Side-chain swaps in a minibinder against a DUF2769 protein

The surface that the binder covers on its target, a bacterial DUF2769 domain-containing protein, is built from helices and loops, with methionines lying among lysines. The binder has 83 residues and meets this surface with two helices. All structures and binding outcomes described here are computed predictions, and none is measured.

Target sequence: MAVKPIPFNTETVMKCQCTKCPVQADSACVKGKMSGMKAAMMKNPLQKEDVPGMYCSTGRATCGDTDFSKMCICMTCPIWEEYKLAEGKPMGYFCRDGASM

Starting binder: SNKLDNFFFKMMVEDIIHKILQPVYDKHNKIIKKIVKIIKKKTGREKDKEYEHELQDKLQEIFFKKIRKVIKKMHKILVKILQ

On binder helix 1, L4, F7 and F8 cover target M14, K38 and M41, while E14, D15 and H18 gather around target K20. Helix 2 lays F64 across target M71, I73, M75 and T76. Swaps always refer to the binder, and each variant is built on the current lead, initially the starting design.

Variant 1, E14R+K33A, is predicted to bind more weakly. Arginine brings a positive charge to target K20, where glutamate rested, and alanine cannot keep the lysine's hydrogen bond to the backbone of target S69. Either could hurt, but the variant has no reliable modelled placement.

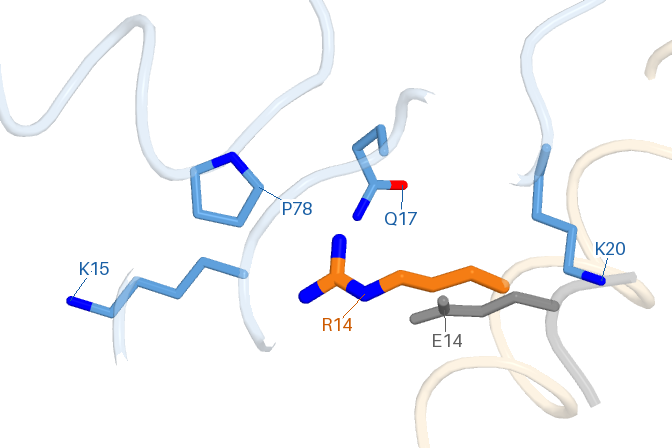
E14R beside target Q17 and K20, with the old side chain gray, the new one orange and target residues blue. Dashes in these pictures mark polar contacts in a single prediction; the text goes by what most predictions agree on, which may be fewer bonds.

Variant 2, D57N+F64M, leaves predicted binding about the same and is not kept. Asparagine still rests on target M91, and methionine covers the same target patch as the phenylalanine, suggesting that an aromatic ring is dispensable there.

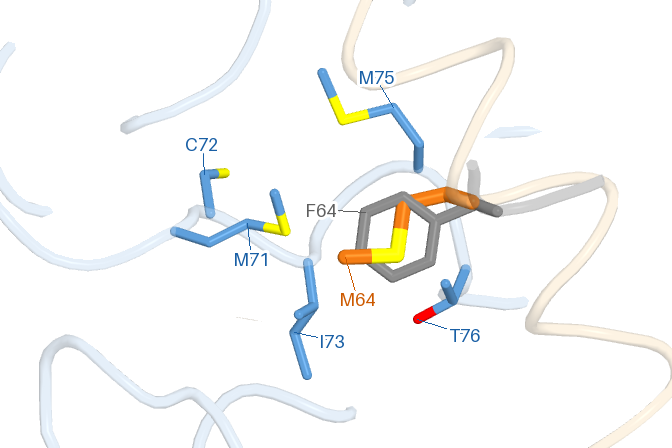
F64M with target M71, I73, M75 and T76.

Variant 3, M11Q+F63W, is predicted to be harmless. Glutamine replaces a marginal methionine contact with a hydrogen bond to target K20, and tryptophan stays on target M71. The new bond brings no evident net benefit, so the current lead stands.

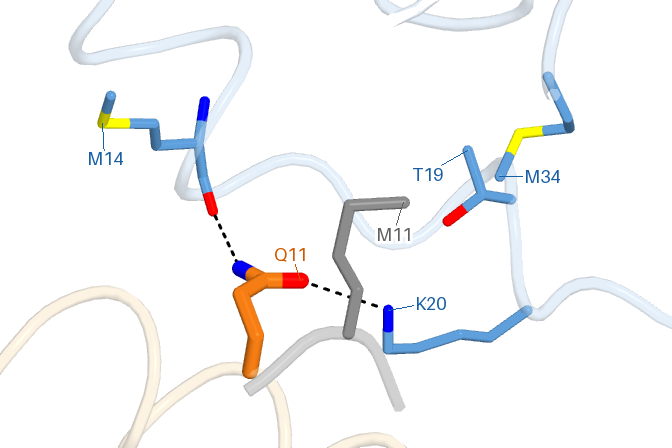
M11Q among target M14, T19, K20 and M34.

Variant 4, D15G+F64I, performs on a par with the current lead in silico and is set aside. Isoleucine preserves the hydrophobic contacts of position 64. Glycine gives up the aspartate's contact with target K20, but binder E14 gains a salt bridge to that lysine, which may compensate.

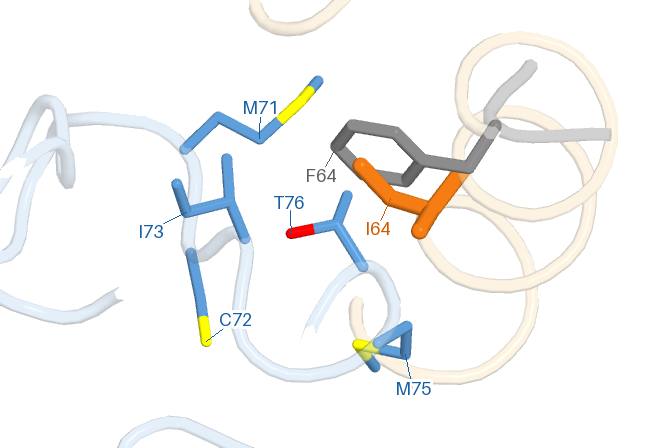
F64I against target M71, I73, M75 and T76.

Variant 5, F7I+F64R, is predicted to diminish binding. Isoleucine shrinks the side chain covering target M14 and M41, and arginine brings charge to the largely nonpolar patch around target I73. Both are plausible costs, although the new contacts are uncertain.

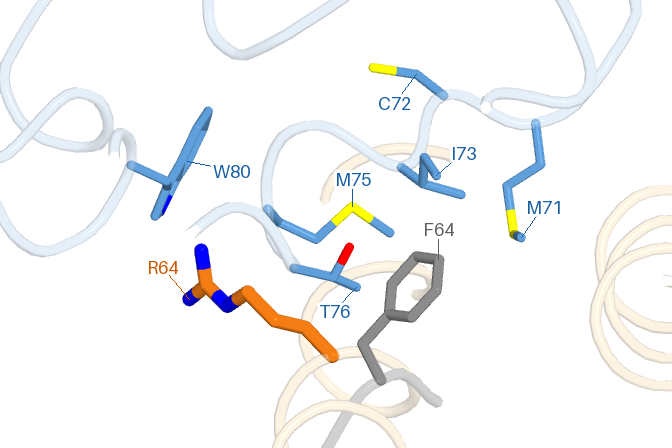
F64R near target M71, I73, M75 and W80.

Variant 6, E14Y+F64Y, underperforms in silico. The acid beside target K20 disappears, and the ring at 64 acquires a hydroxyl that may be costly to bury against target M71 and I73. No dependable complex emerges to distinguish these explanations.

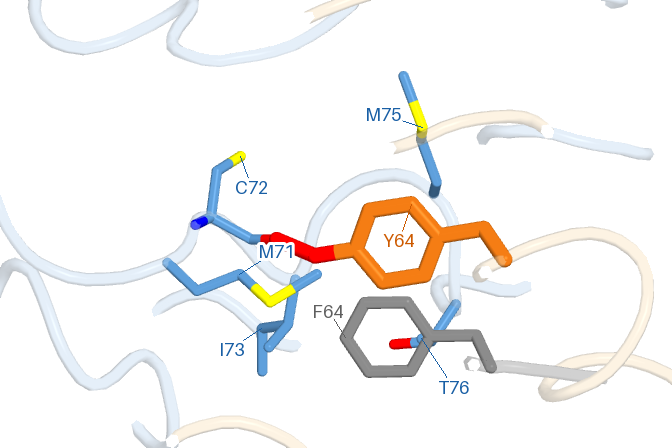
F64Y with target M71, I73, M75 and T76.

For variant 7, E14L+F64S, predicted binding is weaker. Leucine cannot pair with the charge of target K20, and serine is probably too small and polar to cover the patch around target I73. How this variant would dock is unresolved.

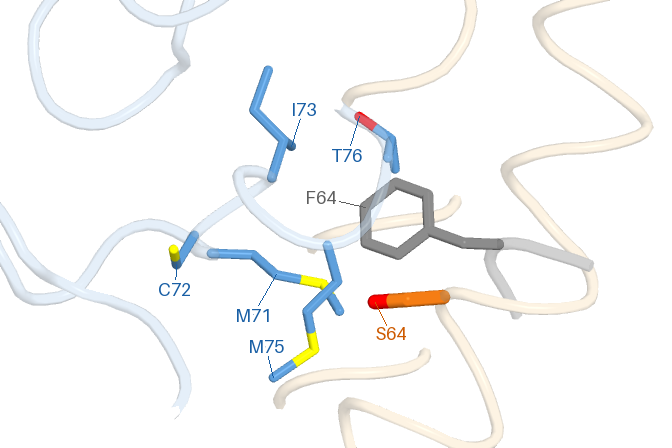
F64S facing target M71, I73, M75 and T76.

In variant 8, E14A+Q60V is predicted to be harmful. Alanine removes the acid near target K20, while valine, shorter and less suited to a helix, replaces a glutamine lying on target M75. Without a trustworthy bound structure, neither can be singled out.

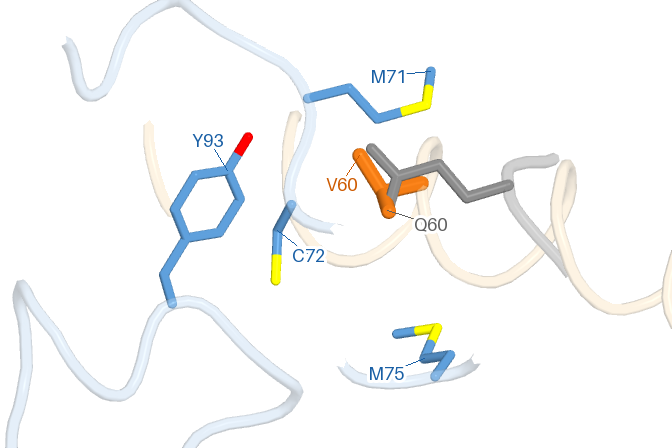
Q60V near target M71, C72, M75 and Y93.

Variant 9, Y25V+E61K, is predicted to bind more weakly. In the current lead, the tyrosine lies against target M71 and the glutamate against target M75. Losing the ring's reach or reversing the charge could be responsible, but the new arrangement is poorly defined.

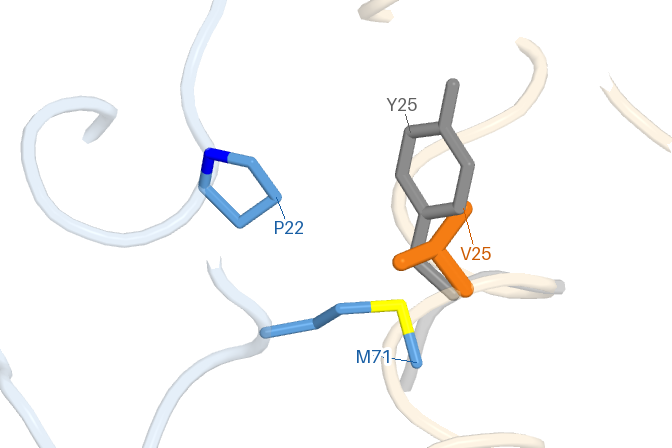
Y25V with target P22 and M71, the variant overlaid on the earlier design's pose.

Variant 10, E61K+F64Q, also underperforms in silico. The same charge reversal beside target M75 now comes with a polar amide at 64, probably a poor match for target M71 and I73. The binder's placement is too uncertain to confirm this.

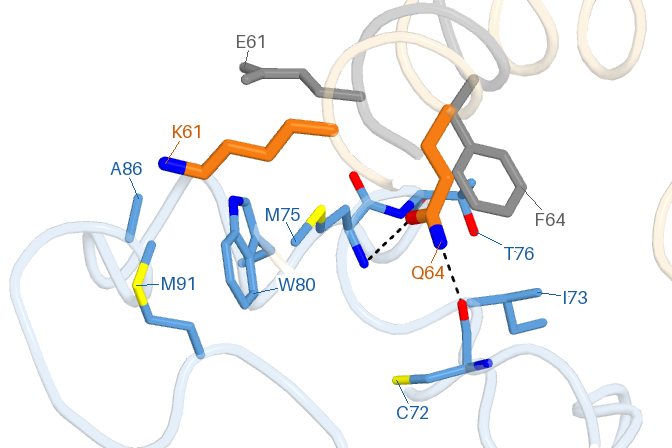
F64Q and E61K near target I73, M75, W80 and M91.

Variant 11, H18N+D57N, makes little difference to predicted binding and is not adopted. Binder N18 and N57 form hydrogen bonds to the backbones of target K20 and M91, respectively. These gains may be offset as position 18 leaves target I73 and binder R68 loses its bond to the backbone of target M75.

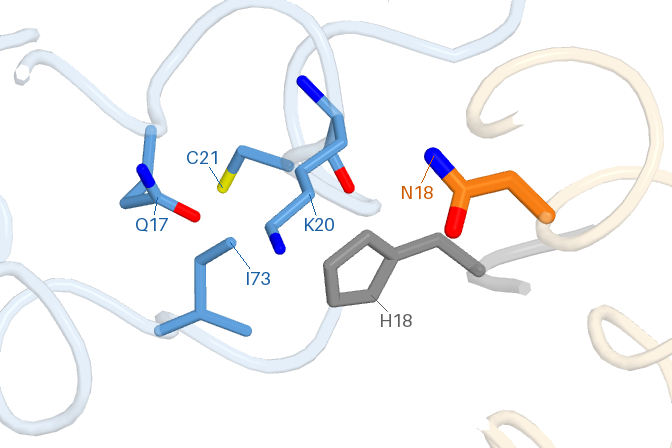
H18N beside target Q17, K20, C21 and I73.

In variant 12, D15L+F64K is predicted to diminish binding. An acid next to target K20 is removed, and lysine puts charge where phenylalanine covered target M71 and I73. A chemical mismatch is likely, though no clear binding geometry is obtained.

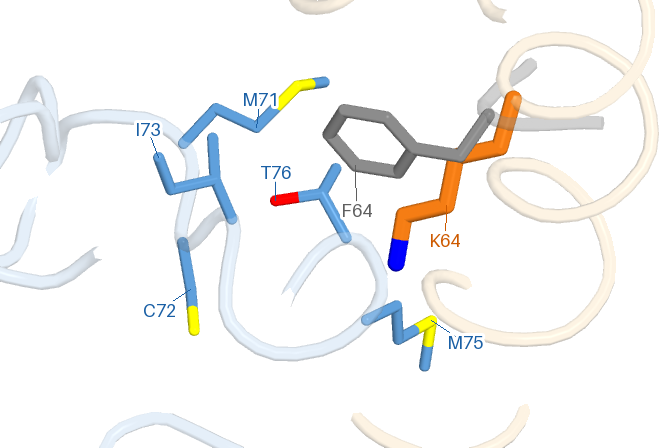
F64K with target M71, I73, M75 and T76, the variant superimposed on the earlier design's pose.

With variant 13, K10V+R68Y, predicted binding is weaker. Binder K10 only grazes target M14, whereas R68 donates a hydrogen bond to the backbone of target M75. Losing that bond or placing valine in helix 1 might matter, but the new contacts cannot be assigned.

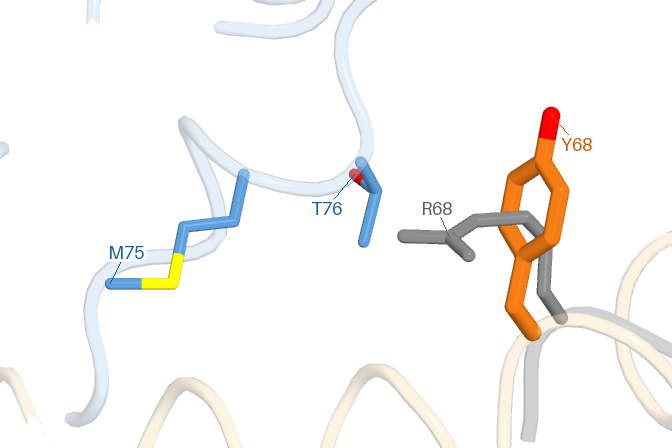
R68Y beside target M75 and T76.

Variant 14, M11Y+E14Q, is predicted to be harmful. Tyrosine adds bulk where methionine just brushed target T19, K20 and M34, and glutamine keeps the glutamate's shape without its charge. The complex is uncertain, but the recurring losses when E14 is replaced suggest that its charge matters near target K20.

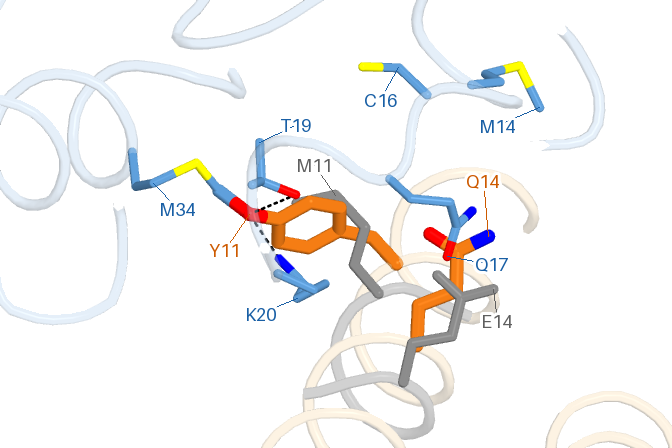
M11Y and E14Q among target M14, T19, K20 and M34.

Variant 15, Y25L+K33Y, underperforms the current lead in silico. It removes both the ring on target M71 and the lysine that bonds to the backbone of target S69. This may loosen the hold on that loop, although the model settles on no convincing placement.

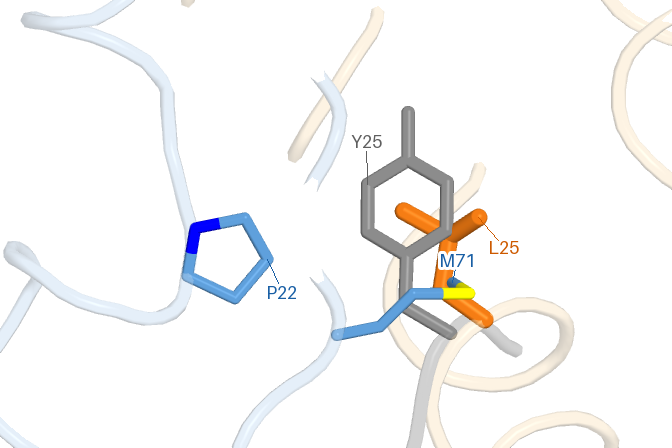
Y25L next to target P22 and M71.

Variant 16, H18R+Q22R, is predicted to bind more weakly. The histidine lay on target K20 and I73, and the glutamine on target P22. Two long, positive side chains could crowd this site or repel the lysine, but their positions remain undetermined.

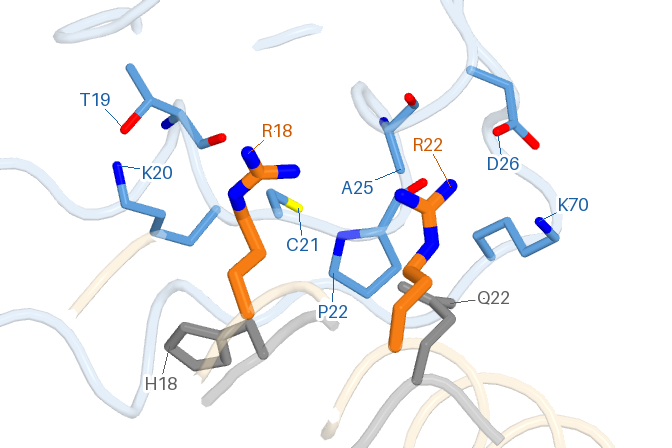
H18R and Q22R near target K20, P22 and K70, the variant placed on the earlier design's pose.

Variant 17, H53R+F64L, is predicted to bind far more tightly and becomes the current lead. The histidine only skimmed target R96, whereas arginine forms a salt bridge with target D97, despite the like charge of R96 close by. Leucine keeps target I73, M75 and T76 covered but lets go of M71, and binder D15 gains a salt bridge to target K20. New charge pairing and a suitable nonpolar fit may both contribute, since neither swap is tested alone.

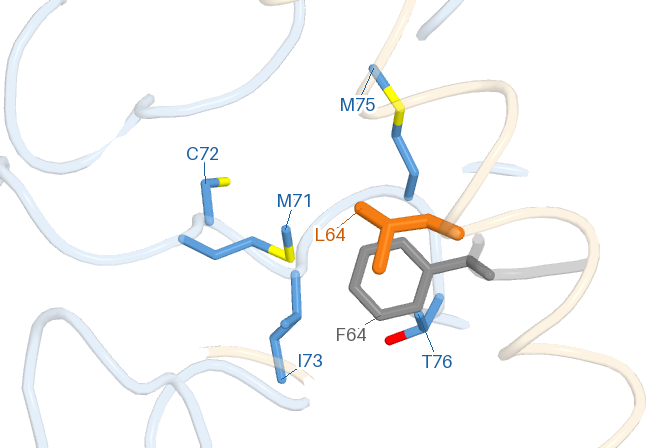
F64L with target M71, I73, M75 and T76.

Variant 18 applies H18N+D57N to this new background, and the pair is predicted to boost binding, so it is carried forward. Position 18 stays on target K20 but loses the hydrogen bond to target Q17 that histidine makes in variant 17. Binder N57 now touches target M75 as well as M91. Helix 1 contacts also shift, with binder F7 and F8 reaching target M37 and binder M11 settling on target M34. The same swaps were neutral in variant 11, so their benefit appears to depend on H53R+F64L.

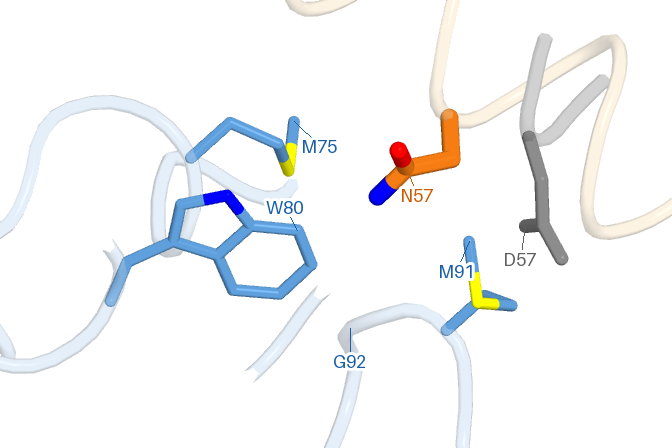
D57N among target M75, W80, M91 and G92.

Variant 19, H75F+V79A, outperforms the current lead in silico and is kept. Neither binder position makes lasting contact with the target before or after, so contacts do not explain the gain. An effect on the binder's own fold is possible, as alanine suits a helix better than valine.

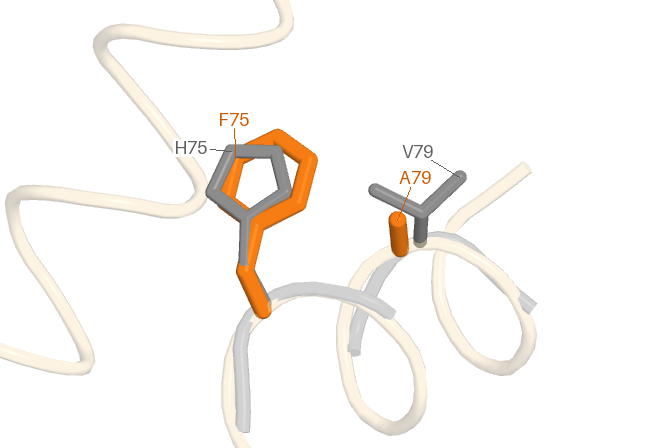
H75F and V79A on the binder, with no target residue near enough to show.

The overall best is variant 19, which carries H18N+H53R+D57N+F64L+H75F+V79A. It has a confidently modelled interface and is predicted to bind far more tightly than the start.

Final binder: SNKLDNFFFKMMVEDIINKILQPVYDKHNKIIKKIVKIIKKKTGREKDKEYERELQNKLQEIFLKKIRKVIKKMFKILAKILQ

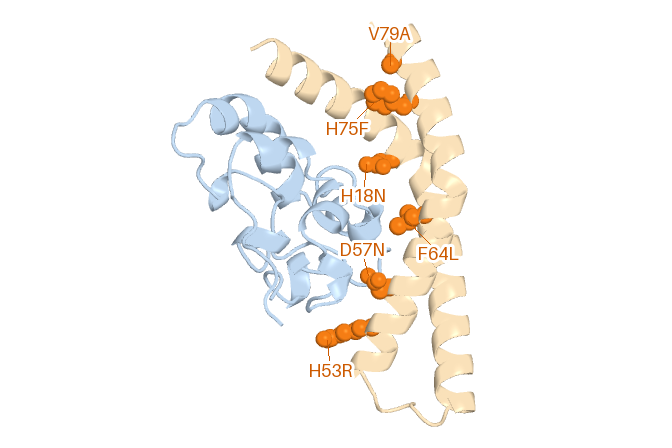
The final complex, with the target pale blue, the binder pale orange and side chains changed from the start as orange spheres.

The predictions favor a binder that covers the target's methionines with nonpolar side chains and pairs with the surrounding charges. Binder L4, F7, F8 and M11 cover target M14, M34, M37 and M41, while binder Y25, F63 and L64 gather around target M71 in the final model. Position 64 suits a hydrophobic residue: leucine appears in the best design, and phenylalanine, methionine and isoleucine are tolerated. Binder acids meet target lysines, E14 at K20, D26 at K70, and E50 and E54 at K89, and binder R53 pairs with target D97. Binder N18, N29, K33 and N57 add hydrogen bonds to the target backbone, and F75 with A79 is favored away from the interface.

The predictions disfavor polar or charged side chains at binder position 64, loss of the acid at 14 or the ring at 25, lysine at 61, arginines at 18 and 22, and replacement of K33 or R68. Each of these warnings comes from paired swaps, so they are firmest at positions 14 and 64, where the pattern recurs with several different partners.